How the SseB family protein from Bradymonadales reads as a binder target: one minibinder, mutation by mutation

The target is an SseB family protein from Bradymonadales, and the binder is a 75-residue minibinder. The chemical problem is a mixed surface. The site offers an exposed strand edge with free backbone groups, greasy patches beside it, and charged side chains of both signs around them. A binder has to cover the grease, pair with the strand and put the right charge in the right place, all at once. Every structure and binding effect below comes from computation, not from an experiment.

Target: MAAQEIRDHLARAKRAPTTQNLETLWRAVFMLQAWYFLPATDAEGPSHPSVTLVEGQAWLLAFTNVRRVKEFARAAKRVNTKDEMFLLVLDPLQSIERIREAGEHIEGVIFNIGSDETFRTTTEALEGFARHFGLPLS
Starting binder: QLLFNDPEELERYLKEEFGGNPEEREKLREKAKKLMAFFDSPEYKEKARKAKERLAKVRMDSDDDDDDELEYIDQ

Computed backbone of the complex, before any changes:
């Protein structure tokens, strides 16, 4: 249900990036139970989300579901010798706070990199959507 | 494309993608250093702990649509 909704909303927003279509997409993303992140290390223990450079800017990698994380981990060879992977799980509000804390160090967040459902937003735009939806940002 | 988990990998990326612009390479190197220092900082680690960020493990052969197969790791 949620994955299908995001796929449909994303396709609509790509065809016509109106304020309404972007709002509909991001509302669905913020209503997810959790966002998933690929840890920077492939070992058990404390880690931080993975970051990539795109056009000279740092982007934090996030995923809308476990399938998307596994697909990317396979392609990037981030699978351990036991055919397992680690991931970080955090609800949307806390995820946005963590992204904000990275502040000037990153440009924003990329969701579902390496798939046909990839989309991204700057930290500032993400904060704007969260405030629009009434999330209690600190 | 590139996950910056390894200093050697970062340096290779900078030389391959920005080899013709030393000033741009140095700017990116400094940005990456500041980002890594932020992730290593006590402030980041404390906030990650307070944010209830959970580490989980999943088998690659599990059902891709089944979030219930996550094994949460007590940190």
């Amino acid at each position: 249900m949620a994955a299908q909704e995001i796929r449909d909303h994303l396709a609509r927003a790509k065809r016509a990036p109106t304020t309404q279509n972007l709002e509909t997409l991001w509302r669905a993303v913020f209503m997810l139970q959790a966002w998933y992140f690929l840890p920077a290390t492939d070992a058990e223990g404390p880690s931080h989300p993975s970051v990539t450079l795109v056009e000279g800017q740092a982007w934090l990698l996030a995923f809308t579901n476990v399938r998307r994380v596994k697909e990317f981990a396979r392609a990037a060879k981030r699978v351990n010798t036991k055919d397992e992977m680690f991931l970080l799980v955090l609800d949307p509000l806390q995820s946005i706070e963590r992204i904000r804390e990275a502040g000037e160090h990153i440009e924003g967040v990329i969701f579902n990199i390496g798939s046909d459902e990839t989309f991204r937003t700057t930290t500032e735009a993400l904060e704007g959507f969260a405030r629009h939806f009434g999330l209690p940002l600190s | 494309q590139l996950l910056f988990n390894d200093p050697e990998e970062l340096e290779r990326y900078l030389k391959e993608e920005f080899g013709g612009n030393p000033e741009e390479r140095e700017k990116l190197r400094e940005k990456a250093k500041k980002l890594m220092a932020f992730f290593d900082s006590p402030e980041y680690k404390e906030k990650a702990r307070k944010a209830k960020e959970r580490l989980a493990k999943v088998r690659m052969d599990s059902d891709d649509d089944d979030d219930d197969e996550l094994e949460y790791i007590d940190q």

In the starting model, binder strand 54-58 pairs with target strand 85-89 through backbone H-bonds. Binder helix 2 lays L35, F38 and F39 over target V51, H48, A102 and H105. The binder's first residues run along target T52 and V51, and its C-terminal tail covers V66, L87 and V89. "The template" means the best design so far, and each mutant is compared with it.

The first mutant is K52G, in the loop just before the binder's strand. K52 only grazes target V89 and L90. K52G, compared with the template, is predicted to enhance affinity for the target, so it becomes the new template. G52 grazes the same two residues, so its own contacts don't explain the gain. Nearby, binder A51 trades R98 for Q94 and E53 picks up L90. One possible reason is that glycine, with no side chain, lets this loop settle more easily.

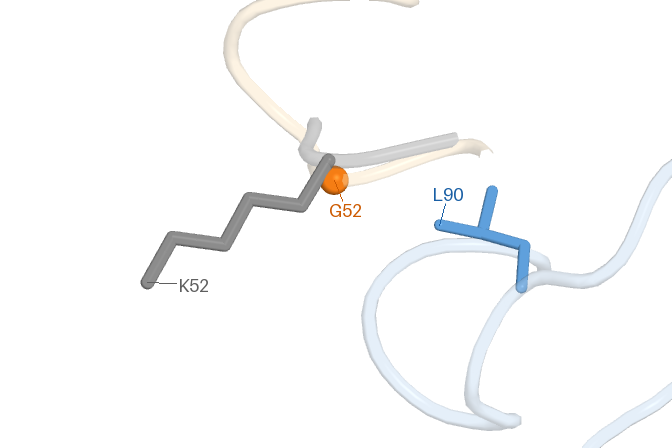
Close-up of K52G, with the old side chain gray, the new one orange and target residue L90 blue. Only one of the repeated predictions is pictured each time, with dashes for its possible hydrogen bonds; the text follows the consensus of the predictions, so the two can differ.

Next comes F4Q+F38L. In the template, F4 sits in the N-terminal stretch against target A40 and R78, while F38 on helix 2 covers E101, A102 and H105. F4Q+F38L leaves the predicted hold on the target looser than the template's, and the template stays. Q4 actually gains H-bonds, to S50 and to the backbone of V51, but L38 keeps only A102. The smaller, non-aromatic leucine probably covers less surface, though the pair can't be split from this result.

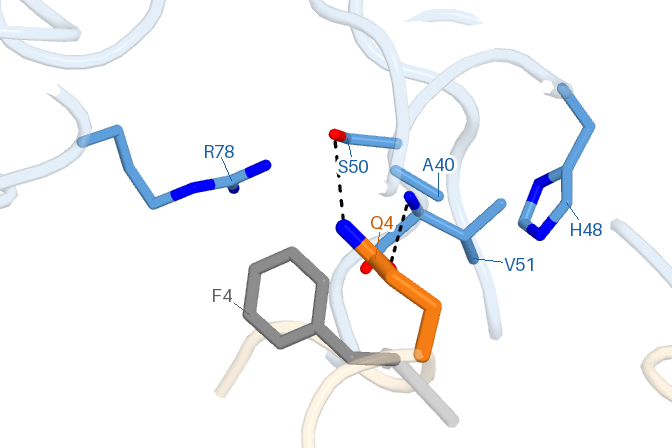
Close-up of F4Q, with target residues A40, H48, S50, V51 and R78.

Now Q1F+K57E. Q1 makes a backbone H-bond to target T52, and K57, on the binder's strand, forms a salt bridge with E84 while lying along F86. Variant Q1F+K57E, scored against the target: a large predicted loss in affinity. The template is kept. F1 still makes the backbone H-bond, but E57 now puts a negative charge beside the negative E84. Swapping attraction for repulsion is a plausible reason, although Q1F may contribute too.

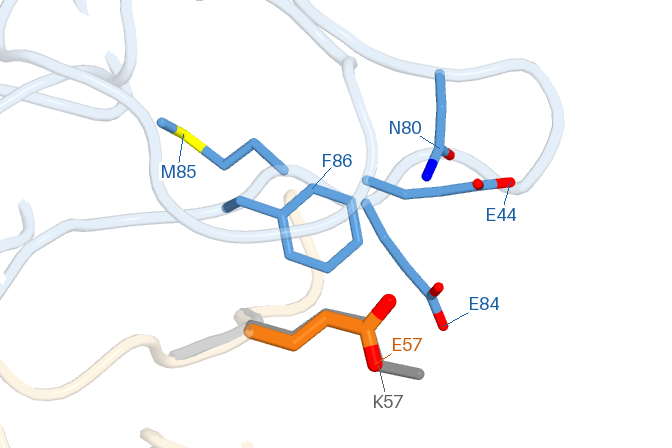
Close-up of K57E, with target residues E44, N80, E84, M85 and F86.

L35E+D67E is next. L35 is a helix 2 residue nestled against target V51, H105 and I106; D67, in the tail, H-bonds to Y36. For binding to the target, L35E+D67E is predicted to be strongly detrimental, and it isn't carried forward. E67 keeps the H-bond to Y36 and adds contact with it, whereas E35 touches only H105. A charged side chain is a poor match for a spot lined by V51 and I106, which may be the main trouble.

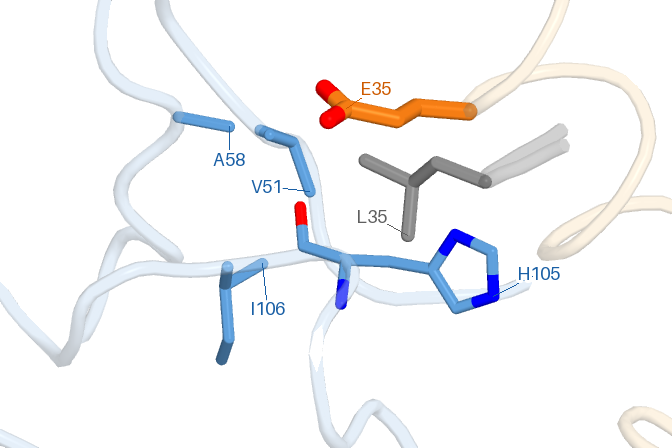
Close-up of L35E, with target residues V51, A58, H105 and I106.

Then F4V+E53L. F4 again starts against A40 and R78, and E53, in the loop leading into the strand, lies over target L88 and L90. Here F4V+E53L is predicted to raise binding, and both mutations go into the template. V4 now pairs backbone to backbone with V51 and touches V51, T52 and L53. L53 covers the same two leucines as E53 did, but with a nonpolar side chain, which should suit them better. The two mutations were made together, so the gain can't be divided between them.

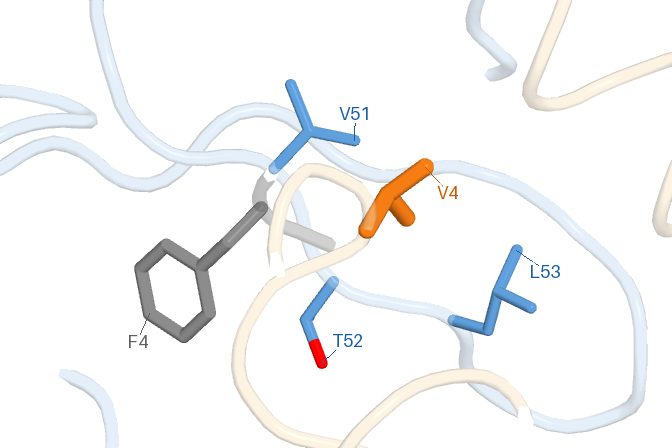
Close-up of F4V, with the old binder laid onto the new pose and target residues V51, T52 and L53.

L2D+D40E follows. L2 makes a backbone H-bond to target T52, and D40, at the end of helix 2, has no steady contact with the target. L2D+D40E, compared with the template, is predicted to enhance affinity for the target, and it becomes the new template. D2 keeps the same backbone H-bond and E40 still touches nothing, so the mutated residues themselves don't explain the result. The visible change is next door: binder N5 now H-bonds to S50 and to the backbone of V51, which may be part of the gain.

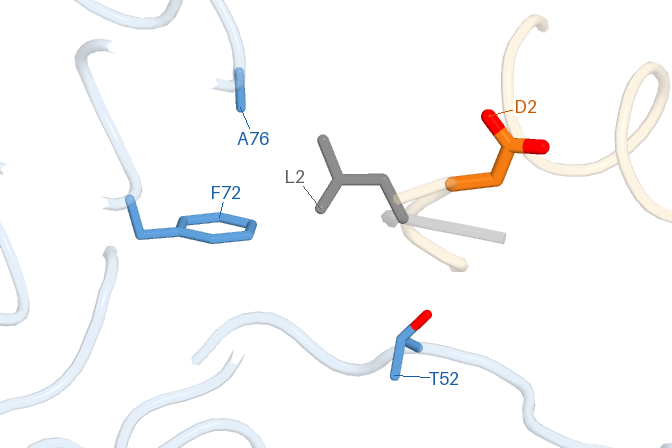
Close-up of L2D, with target residues T52, F72 and A76.

Q1S+F38L brings back one earlier mutation with a new partner. In this template Q1 does more than at the start: it H-bonds to T52 and also rests on F72 and I113. F38 still covers E101, A102 and H105. Q1S+F38L leaves the predicted hold on the target looser than the template's, so the template is unchanged. S1 has no steady contact, and L38 again keeps only A102. Both new side chains are smaller and reach less of the target, a likely reason for the loss. F38L has now been in two losing pairs, but never alone.

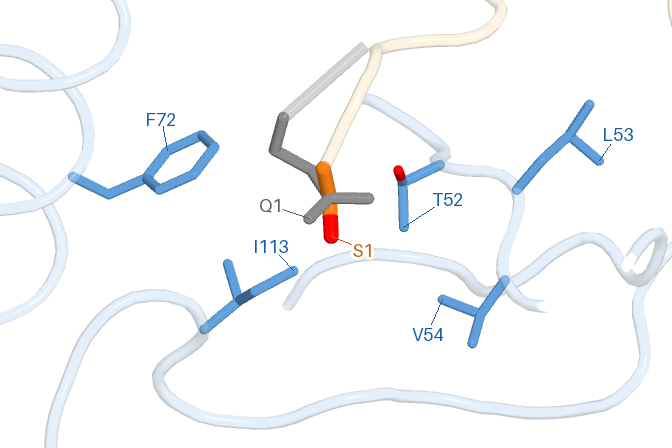
Close-up of Q1S, with target residues T52, L53, V54, F72 and I113.

The next mutant is E9Q+L53K. E9, on helix 1, forms a salt bridge with target R78, and L53 covers L88 and L90. Variant E9Q+L53K, scored against the target: a large predicted loss in affinity. The template stays. Q9 is uncharged and makes no steady contact, while K53 loses L90, moves onto P46 and L88, and brings its positive charge near R98. Both changes look electrostatically unfavorable, and D2 also loses its backbone H-bond to T52.

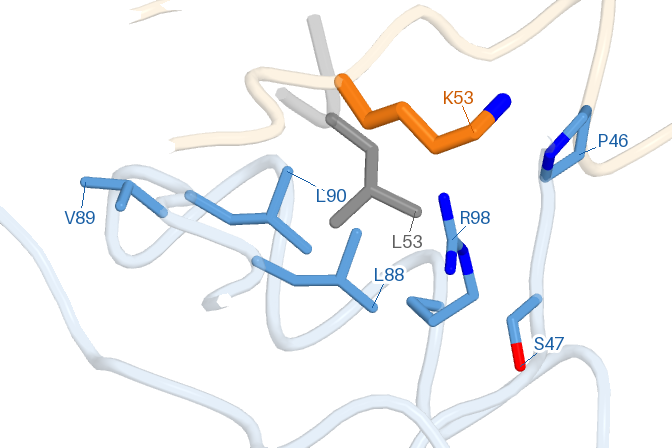
Close-up of L53K, with target residues P46, S47, L88, V89, L90 and R98.

L35Q+K47Y returns to helix 2 and adds a change on helix 3, where K47 makes a salt bridge with target E101. L35 is still set against V51, H105 and I106. For binding to the target, L35Q+K47Y is predicted to be strongly detrimental, and it is dropped. The model of this mutant isn't reliable enough to read new contacts from. Glutamine is polar where leucine met nonpolar side chains, and tyrosine can't replace lysine's charge, so either mutation could be at fault.

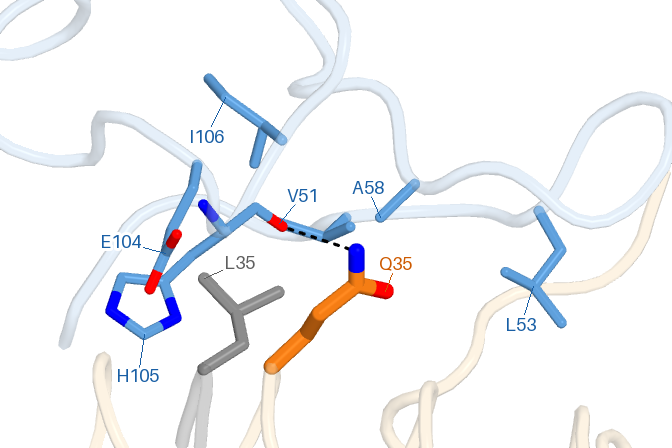
Close-up of L35Q, with target residues V51, L53, A58, E104, H105 and I106.

R54L+L55Y alters two neighbors on the binder's strand. R54 pairs with V89 through its backbone, and L55 covers E44, F86 and L88. Here R54L+L55Y is predicted to lower binding by a wide margin, so the template holds. Locally the new contacts look good: L54 keeps the backbone pairing and touches V89, while Y55 H-bonds to the backbone of A43 and G45. Elsewhere, N5 loses S50 and K47 loses its salt bridge with E101. Those losses may matter, but the contacts don't really account for so large a drop.

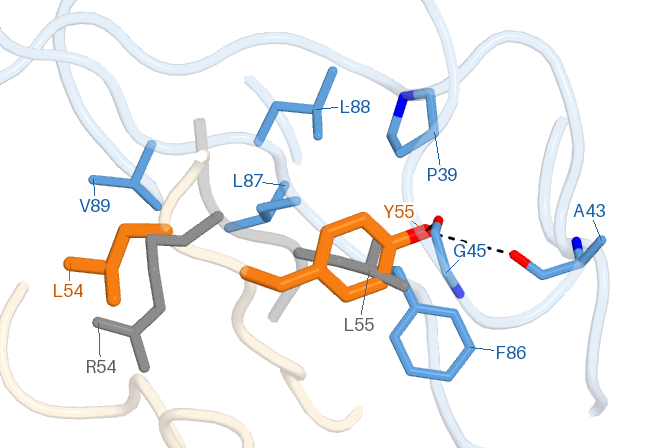
Close-up of R54L and L55Y, with target residues P39, A43, G45, F86, L87, L88 and V89.

K34W is a single mutation on helix 2, where K34 just brushes target H105. K34W, compared with the template, is predicted to reduce affinity for the target, and it is set aside. W34 gains real contact with A102 and H105. At the far N-terminus, D2 loses its backbone H-bond to T52 and Q1 loses I113, although L3 gains backbone pairing with V51. The big aromatic may disturb the fit overall, but the contacts don't settle it.

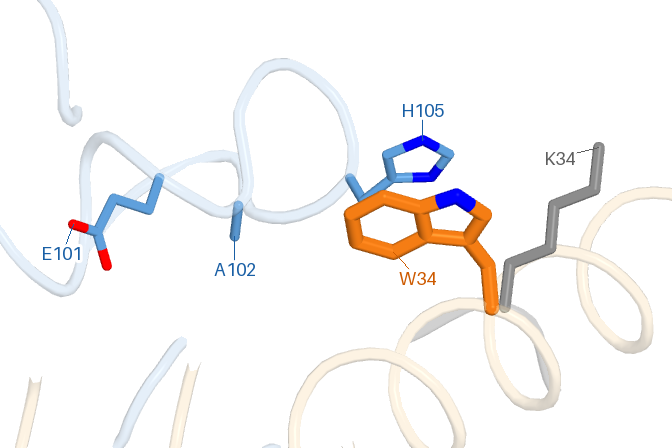
Close-up of K34W, with target residues E101, A102 and H105.

L70W, also alone, changes the tail. L70 fills a spot against target V66 and L87. L70W leaves the predicted hold on the target much looser than the template's, and the template remains. W70 gives up both residues and lies on V89 instead, and R54 loses its backbone pairing with V89. The likely reason is size: tryptophan seems too bulky for the place leucine occupies.

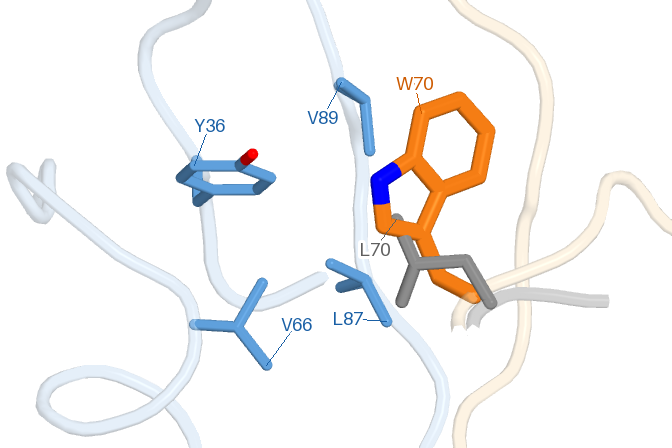
Close-up of L70W, with target residues Y36, V66, L87 and V89.

F39S is another single mutation. F39, on helix 2, covers target H48 and V51. Variant F39S, scored against the target: a large predicted loss in affinity. It isn't kept. The mutant's modelled pose is too uncertain to describe new contacts, but serine is small and polar, so it can't replace the broad nonpolar surface of phenylalanine.

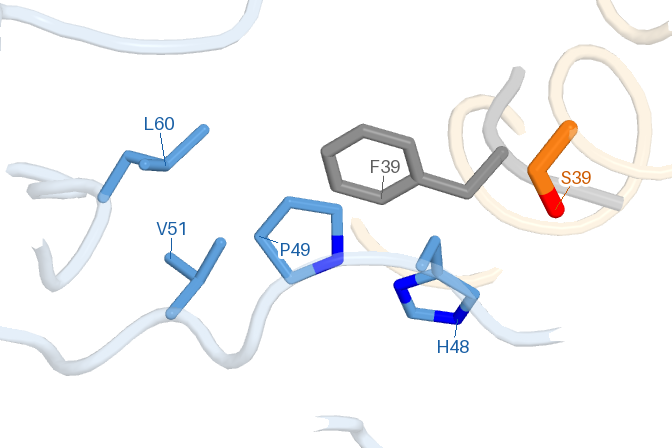
Close-up of F39S, with the mutant laid onto the earlier design's pose and target residues H48, P49, V51 and L60.

L35F+A56E tries a larger nonpolar residue at 35, together with a charged one on the strand. L35 touches V51, H105 and I106; A56 pairs with L87 through its backbone. For binding to the target, L35F+A56E is predicted to be strongly detrimental, and the template stands. F35 keeps all three contacts and adds H48, but the neighboring M36 loses H48. E56 keeps its pairing and touches V89. Extra bulk at 35 may crowd its surroundings, though A56E could equally be responsible.

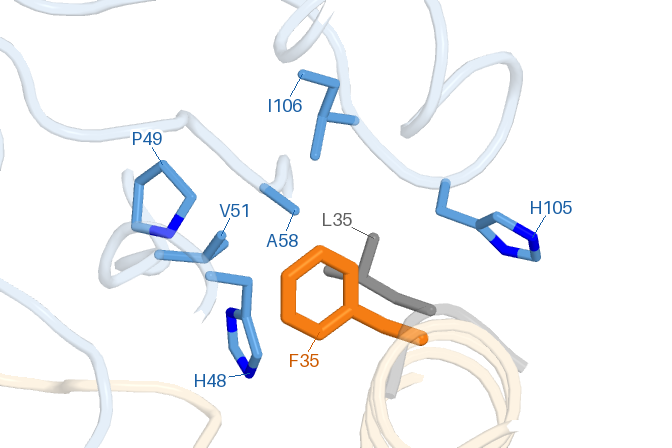
Close-up of L35F, with target residues H48, P49, V51, A58, H105 and I106.

Y13W+R59Q pairs helix 1 with the end of the strand. Y13 rests on target L53 and H-bonds to the backbone of E55 and G56, while R59 makes slight contact with K70, D83 and E84. Here Y13W+R59Q is predicted to lower binding sharply, so nothing changes in the template. Q59 gains an H-bond to E84. W13 still covers L53 but loses both backbone H-bonds, which fits the loss of tyrosine's hydroxyl.

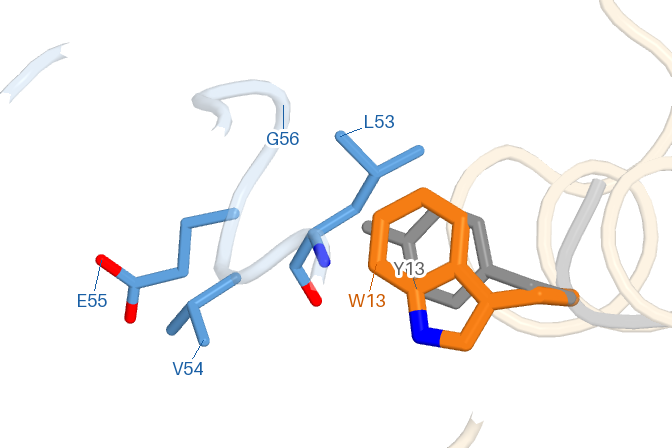
Close-up of Y13W, with target residues L53, V54, E55 and G56.

The last mutant is G52K+M60F. It puts lysine back at 52, where glycine grazes V89 and L90, and changes M60, which sits after the strand among K70, R74, V79, D83, E84 and M85. G52K+M60F, compared with the template, is predicted to reduce affinity for the target greatly, and it is rejected. K52 makes the same slight contacts as G52, and F60 keeps all of M60's and adds A73. Losses appear at the N-terminus, where L3 and N5 both lose S50. The direction agrees with the earlier K52G result, but the contacts don't show which mutation does the damage.

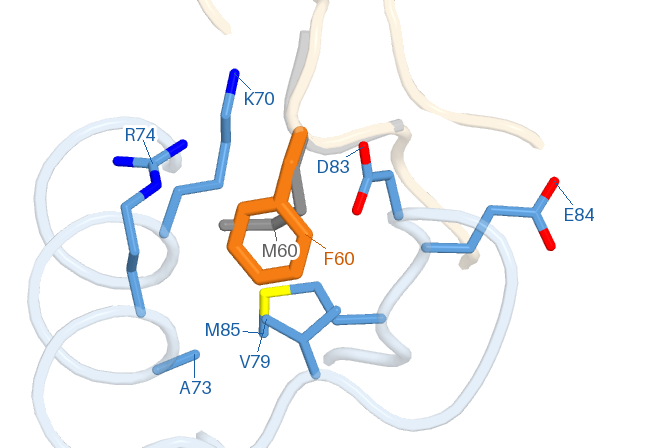
Close-up of M60F, with target residues K70, A73, R74, V79, D83, E84 and M85.

The best design is therefore the template that came out of L2D+D40E. It carries L2D, F4V, D40E, K52G and E53L, and its predicted binding is far better than that of the start.

Final binder: QDLVNDPEELERYLKEEFGGNPEEREKLREKAKKLMAFFESPEYKEKARKAGLRLAKVRMDSDDDDDDELEYIDQ

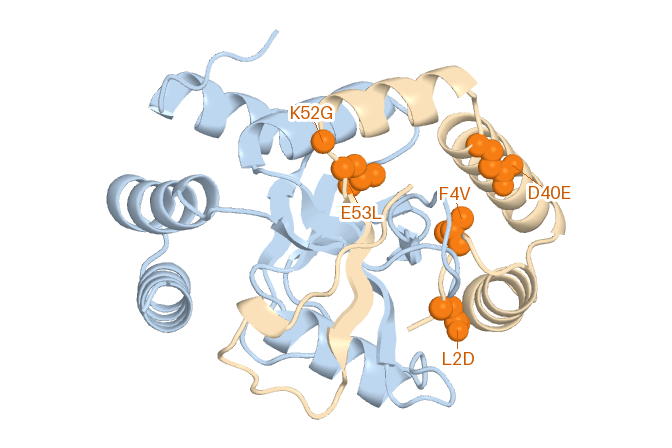
The whole final complex, with the target pale blue, the binder pale orange and the side chains that differ from the start shown as orange spheres.

So what does this target want? The predictions favor a nonpolar helix 2 face against V51, H48, A102 and H105. Keep F39, whose loss is costly on its own. Keep leucine at 35, where E, Q and F all sit in strongly losing pairs, and prefer F over L at 38, with the caution that F38L was never tested alone. In the tail, leucine at 70 suits V66 and L87, and tryptophan doesn't.

On the strand, keep the backbone pairing with 85-89, but don't count on it alone, since several losing mutants retain it. Position 57 seems to want a positive charge facing E84. Position 53 seems to want a nonpolar side chain over L88 and L90, and glycine is favored at 52. At the N-terminus, valine at 4 and a Q1 that reaches T52, F72 and I113 look useful, as do E9 facing R78 and Y13 H-bonding near G56. The evidence for these comes from paired mutations, except for K52G.

Avoid like charges near E84 and R98, polar groups against V51 and I106, and extra aromatic bulk added just because there seems to be room: K34W gains contacts and is still predicted to bind less well.